# Fitting a helical minibinder to a DUF1269 protein

The starting design was a 63-residue minibinder that laid its first two helices against a DUF1269 domain-containing protein from Actinomycetes. All structures and binding outcomes described here were computed, not measured.

Target sequence: MTVTFDDQLGPIDYLIIEFPGGRVTAAGFAQLLELVDGGSIRVLDLEFVAATADGGARIIGLDELGPVEGFDMTVFDGASSGLADTTDLAEIGRALRPGSIAAILVYEELTMLPVIAAWERADARVLGEGVIPVADMLAALDTEPNTVAPDSHGRS

Starting binder: MRDFLSSLIGRLKRRIRRYYPGDPDLDDPREALRVLREYVEFRDEHREPMSFDDFLEWRRRRR

This is the structural model for those sequences.
Amino acid sequence: MTVTFDDQLGPIDYLIIEFPGGRVTAAGFAQLLELVDGGSIRVLDLEFVAATADGGARIIGLDELGPVEGFDMTVFDGASSGLADTTDLAEIGRALRPGSIAAILVYEELTMLPVIAAWERADARVLGEGVIPVADMLAALDTEPNTVAPDSHGRS
Amino acid sequence: MRDFLSSLIGRLKRRIRRYYPGDPDLDDPREALRVLREYVEFRDEHREPMSFDDFLEWRRRRR
Repeated sequence: MTVTFDDQLGPIDYLIIEFPGGRVTAAGFAQLLELVDGGSIRVLDLEFVAATADGGARIIGLDELGPVEGFDMTVFDGASSGLADTTDLAEIGRALRPGSIAAILVYEELTMLPVIAAWERADARVLGEGVIPVADMLAALDTEPNTVAPDSHGRS
Repeated sequence: MRDFLSSLIGRLKRRIRRYYPGDPDLDDPREALRVLREYVEFRDEHREPMSFDDFLEWRRRRR
């Protein structure tokens, strides 16, 4: 719905979420839809992957997903762009527990886009951007004794 | 799953290039992302489902 500047790209991020037992729950998808409707993100790909009997994984359609009580998943009909390839499926298959389904979500972050665009029209320049995944942040905090970073300065 | 996006841009570029062989605009990886965004925006505005590959074929024929 909201396109502020056609030449500006928001950063792209992804999530791969396992649903044990193949029971996809509704609550996260309602929140996802709210973010899309509010213009905070653009879904580039939403795909579902089921473990296969041989230890691999395959893409499944919404019709194969099974019932999702409390949410009409057909609002995401057509959200599949096929961005995952066979290498991605093999990695997901190795990570999935038997009987599990994964959701692959690839999305564009739109929230900062108008701010960056306004700065760039004023000849400002992005010098850096990035993300720290939560898992990486938590892992780093778990290895820091008493939240003190031992010798993190450039001790040669 | 650590590296899901590590080759996404390259794979996206190769997928688009099947429909636009030799197009020098696709040497810029930002162009592949713009084409993907164009597809998603087109998909959001239309009621008929269209896969990304179907969109690329349709787009190619109009150019």

On binder helix 1, Phe4 and Leu5 rested against target Tyr14, while Arg11 paired with target Asp85 and Asp88. On helix 2, Leu33, Leu36 and Val40 covered a hydrophobic surface that included target Leu9, Leu44 and Leu83. Each mutant carried swaps in the binder and was compared with its parent, the best design so far, here called the reference.

## Helix 2 and the target's loops

Arg34Lys/Arg37Lys/Phe52Thr underperformed in silico. Binder Arg37 had hydrogen-bonded to the backbone of target Asp6 and Gln8 and formed a salt bridge with target Glu108. Lysine keeps the charge but lacks arginine's broad hydrogen-bonding head, which may have mattered, although the mutant could not be placed reliably on the target.

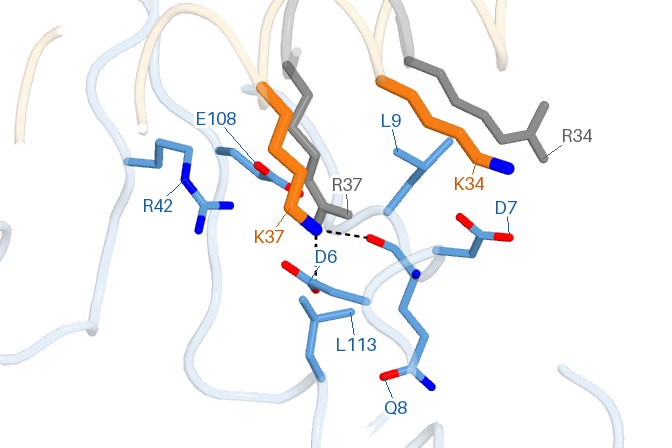
Arg37Lys and Arg34Lys near target Asp6, Gln8, Leu9 and Glu108, with old side chains gray, new ones orange and target residues blue. Only one of the repeated predictions is pictured each time, with dashes for its possible hydrogen bonds; some don't hold up in repeat predictions, and the text doesn't count them.

Arg34Leu/Arg43Lys was computed to be favorable and became the reference. Binder Leu34 kept the contact with target Leu9 and added Asp7. Lys43 gave up packing against target Gly78 and Ala79, but kept hydrogen bonds to Gly78 and Ser81 and reached the Ser80 backbone. Either the leucine pairing or the amine's fit in this loop could have helped.

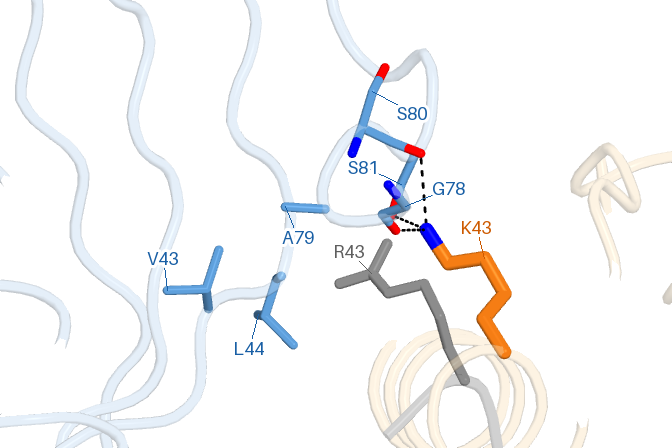
Arg43Lys beside target Gly78, Ala79, Ser80 and Ser81.

Arg2Glu/Leu12Gly/Arg37Gln/Phe52Glu was strongly disfavored by the calculation. No dependable binding arrangement emerged. The swaps removed the positive charges that had paired with target Asp136 and Glu108, added acids against an acidic target, and put a flexible glycine into helix 1, all plausible costs.

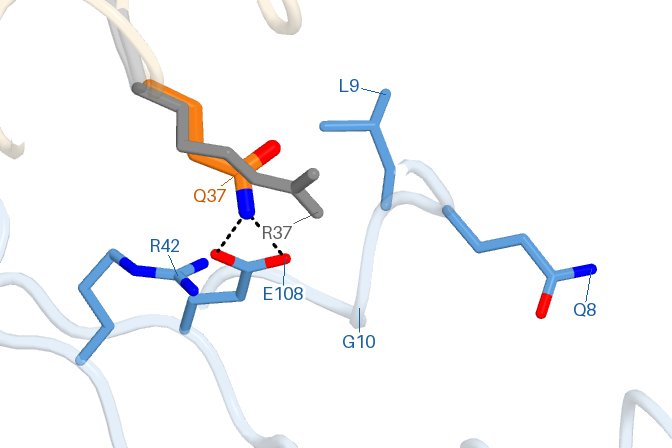
Arg37Gln near target Gln8, Arg42 and Glu108.

Leu12Arg/Tyr39Lys/Val40Leu/Phe52Tyr was expected to reduce affinity sharply. Binder Val40 had nestled against target Arg42 and Leu44, and Tyr39 against target Ser81. Crowding at position 40 or the new charges might have disturbed that fit, but the mutant's placement was too uncertain to tell.

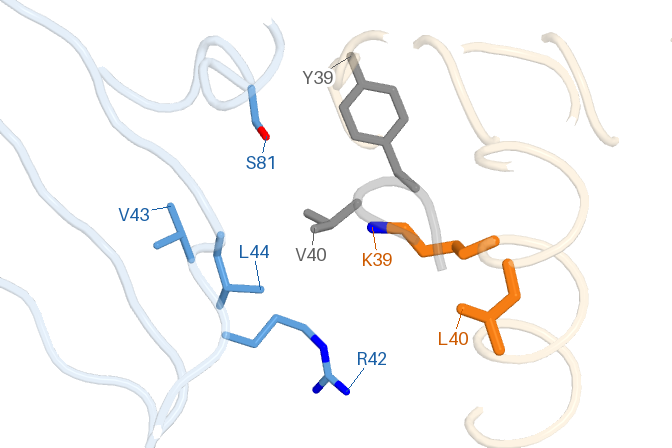
Val40Leu and Tyr39Lys, overlaid on the reference's pose, near target Arg42, Leu44 and Ser81.

Arg15Ala/Leu34Pro/Val40Ile underperformed badly in silico and gave no trustworthy complex. Alanine could not supply binder Arg15's hydrogen bond to the target Gly82 backbone, and proline probably distorted helix 2. The modest enlargement at position 40 could not be judged separately.

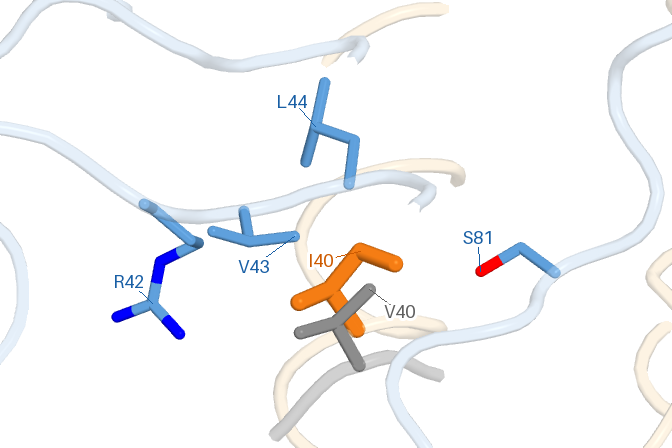
Val40Ile beside target Arg42, Val43 and Leu44.

Leu5Asn/Leu34Val/Lys43Glu/Phe52Trp was computed to be highly unfavorable. Its binding mode was unresolved, but the old contacts suggested reasons. Asparagine replaced a leucine lying against target Ile12 and Tyr14, and glutamate could not donate the hydrogen bonds that binder Lys43 had offered the target backbone.

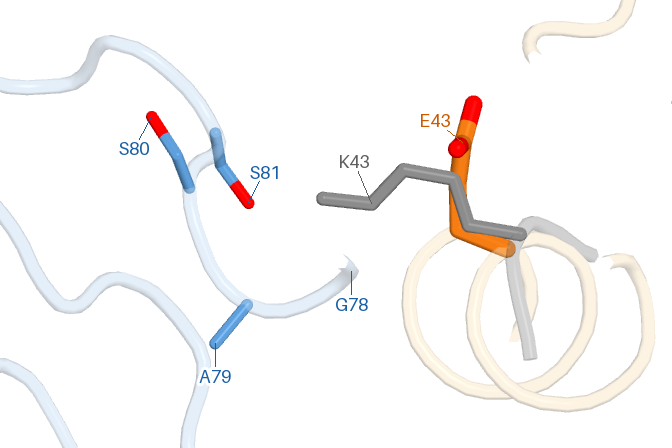
Lys43Glu beside the target loop from Gly78 to Ser81.

## Around target Ser81 and Leu83

Leu8Ala/Glu31Ala/Tyr39Phe outperformed the reference in silico and replaced it. Binder Ala8 only grazed target Leu83, but Ala31 met target Phe5, where glutamate had made no lasting contact. Phe39 still leaned on target Ser81, suggesting that the hydroxyl was dispensable. Binder Met1 and Phe4 also gained contacts with target Glu91 and Ala84, respectively. No single swap could be credited.

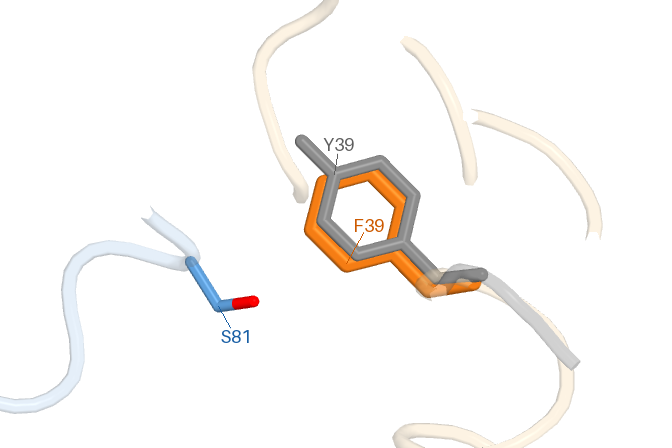
Tyr39Phe next to target Ser81.

Ser7Arg/Leu36Phe was computed to be roughly neutral, so the reference stayed. Unlike serine, binder Arg7 engaged target Asp88 and Glu91 through salt bridges. Phe36 retained target Leu44 and Leu83 and added Ser81, while binder Met1 lost target Glu91. The added contacts brought no clear predicted benefit.

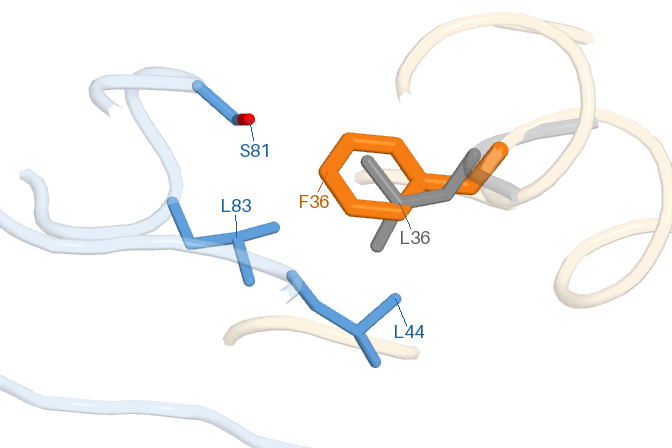
Leu36Phe among target Leu44, Ser81 and Leu83.

Ser7Arg/Leu36Phe/Phe42His/Phe55Tyr was favored by the calculation, and all four swaps were carried forward. Binder Arg7 and Phe36 made the same contacts as in the previous mutant, so the difference lay in adding Phe42His/Phe55Tyr. Neither position touched the target consistently, before or after. Binder Ile16 did reach target Met1, but the contacts left the gain largely unexplained.

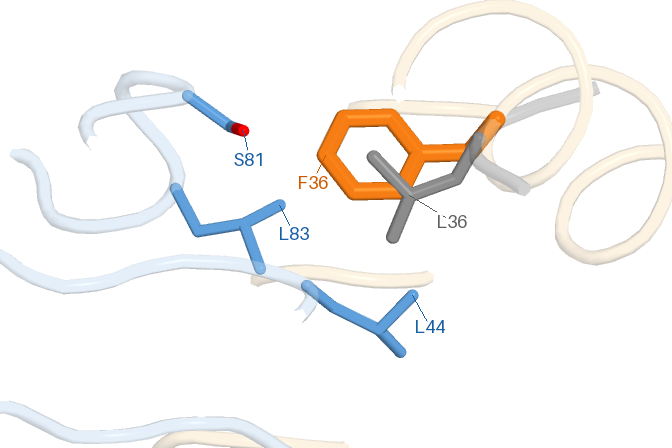
Leu36Phe in the four-swap mutant, with target Leu44, Ser81 and Leu83.

## The target's acidic patch and N-terminus

Arg7Met/Tyr20Gly was expected to reduce affinity greatly. Methionine lost the salt bridges to target Asp88 and Glu91. Glycine lost the contact with target Met1, as did binder Ile16 and Asp23. Both the missing charge and a looser binder loop were possible causes.

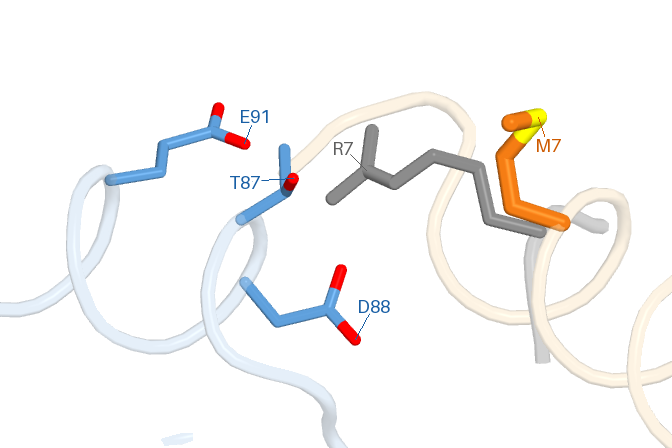
Arg7Met near target Thr87, Asp88 and Glu91.

Tyr20Phe/Asp28Ser performed about level with the reference in silico and was not kept. Binder position 20 let go of target Met1, and position 28 of target Phe5, suggesting that these N-terminal contacts contributed little.

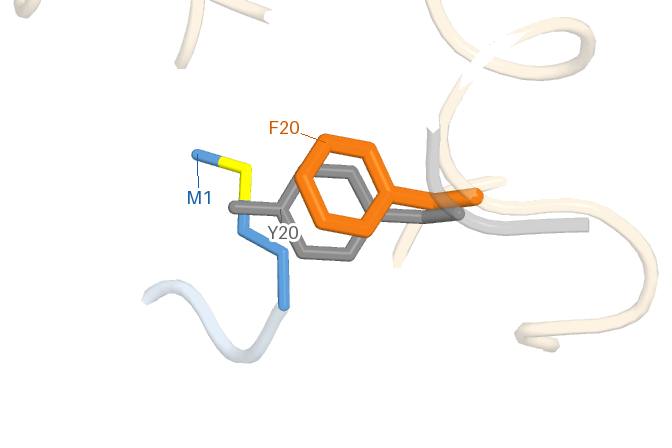
Tyr20Phe near target Met1.

The calculation strongly disfavored Ala31Gln/Phe39His. Binder Gln31 lost alanine's contact with target Phe5, His39 lost phenylalanine's with target Ser81, and contacts with target Met1 fell away. Both swaps made packing residues more polar, which may have suited these sites poorly.

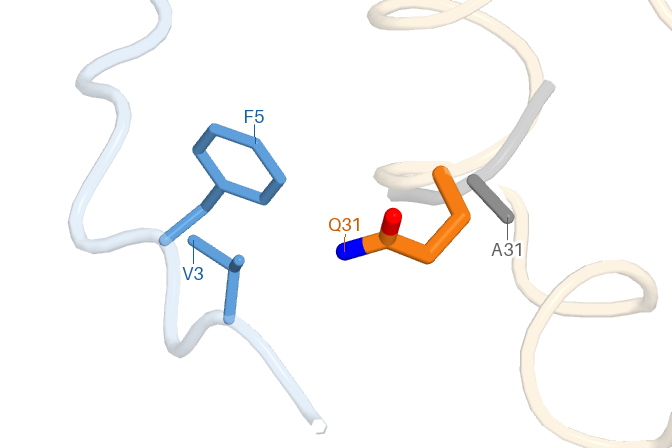
Ala31Gln near target Val3 and Phe5.

Arg11Gln/Asp23Met/Arg30His was computed to be unfavorable. Binder Gln11 preserved the hydrogen bond to the target Leu83 backbone but, being neutral, lost the salt bridges to Asp85 and Asp88. The other swaps gave up hydrogen bonds to the backbone of target Met1 and Phe5. The lost charge was a plausible cause, even though binder Arg7 picked up target Asp85.

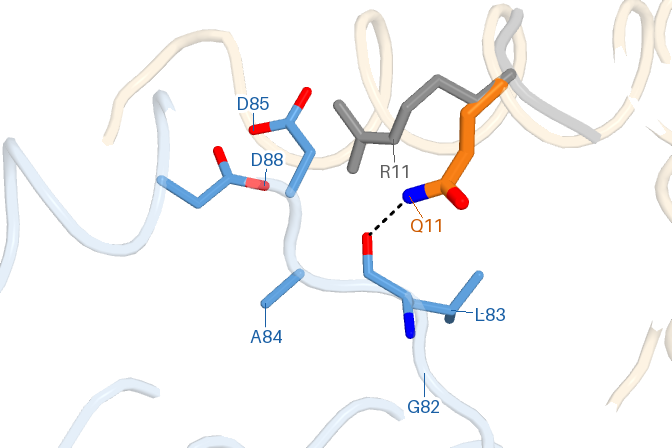
Arg11Gln beside target Leu83, Asp85 and Asp88.

## The hydrophobic center and its rim

Leu33Phe/Phe36Trp underperformed in silico. The larger rings met the same partners as before: target Leu9 and Ile12 for binder position 33, and target Leu44, Ser81 and Leu83 for position 36. Contacts with target Met1 were lost elsewhere. The extra bulk may have shifted the binder without improving its fit.

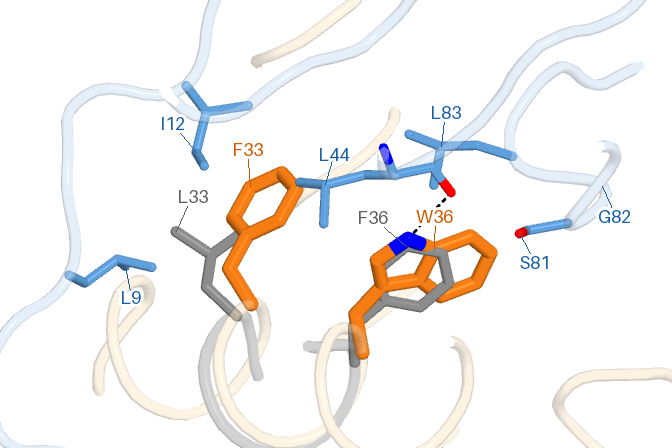
Phe36Trp and Leu33Phe against target Leu9, Ile12, Leu44 and Leu83.

Asp28Ser/Met50Arg was expected to enhance affinity and became the reference. Binder Arg50 formed a salt bridge with target Asp77, where methionine had had no stable partner, while Ser28 again lost target Phe5. Since Asp28Ser had appeared in a neutral mutant, the new charge pair was the likelier explanation, though it was never tested alone.

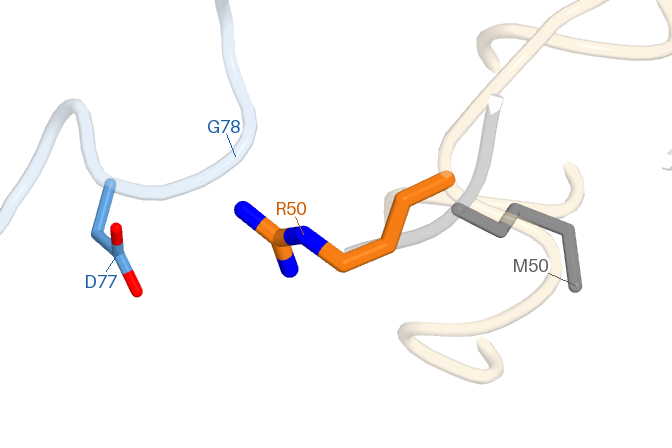
Met50Arg near target Asp77 and Gly78.

Arg2Ile/Phe36Tyr was heavily disfavored by the calculation. Binder Arg2 had only brushed target Tyr14, whereas Ile2 bonded to it through its backbone and touched target Ile16, Glu91 and Ile92. Tyr36 added a hydrogen bond to the target Leu44 backbone, but binder Phe39 lost target Ser81. Burying a hydroxyl may have been costly, although the contacts did not account for so large a drop.

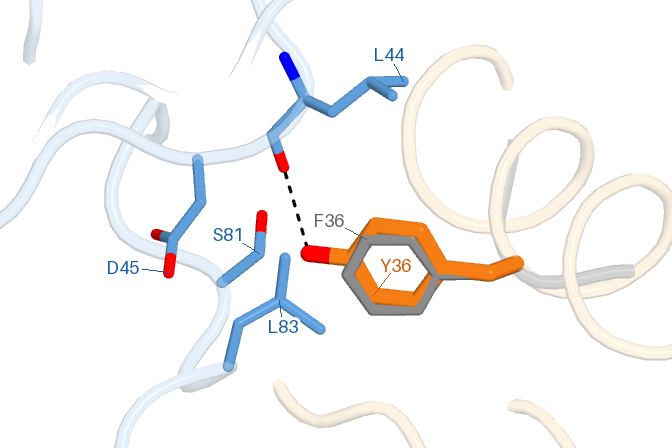
Phe36Tyr among target Leu44, Asp45, Ser81 and Leu83.

## The interface as a whole

The best design was the reference produced by Asp28Ser/Met50Arg, which far outperformed the start in silico. Altogether it carried Ser7Arg/Leu8Ala/Asp28Ser/Glu31Ala/Arg34Leu/Leu36Phe/Tyr39Phe/Phe42His/Arg43Lys/Met50Arg/Phe55Tyr, and its interface was predicted with confidence.

Final binder: MRDFLSRAIGRLKRRIRRYYPGDPDLDSPRAALLVFREFVEHKDEHREPRSFDDYLEWRRRRR

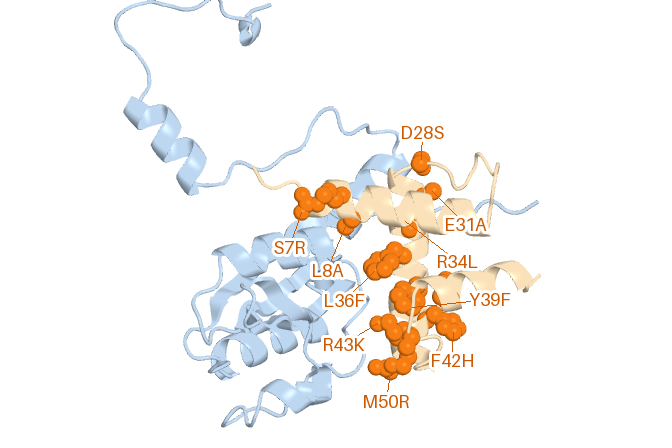
The final complex, with the target pale blue, the binder pale orange and side chains that differ from the start as orange spheres.

The predictions favored a hydrophobic center: binder Phe4 and Leu5 around target Tyr14, Leu33 and Leu34 on target Leu9, Phe36 and Val40 on target Leu44, and Phe39 against target Ser81. Around it they favored mostly positive side chains, with binder Arg7 and Arg11 facing the acidic patch around target Asp88, Arg37 meeting target Glu108, and Arg47 and Arg50 reaching target Asp77. Binder Lys43 donated hydrogen bonds to the target's Gly78–Ser81 loop, while binder Glu41 paired with target Arg42.

The disfavored mutants, all of which combined swaps, suggested avoiding the loss of those positive charges, proline or glycine within the helices, polar replacements at binder positions 5, 31 and 39, and side chains larger than leucine at 33, phenylalanine at 36 or valine at 40.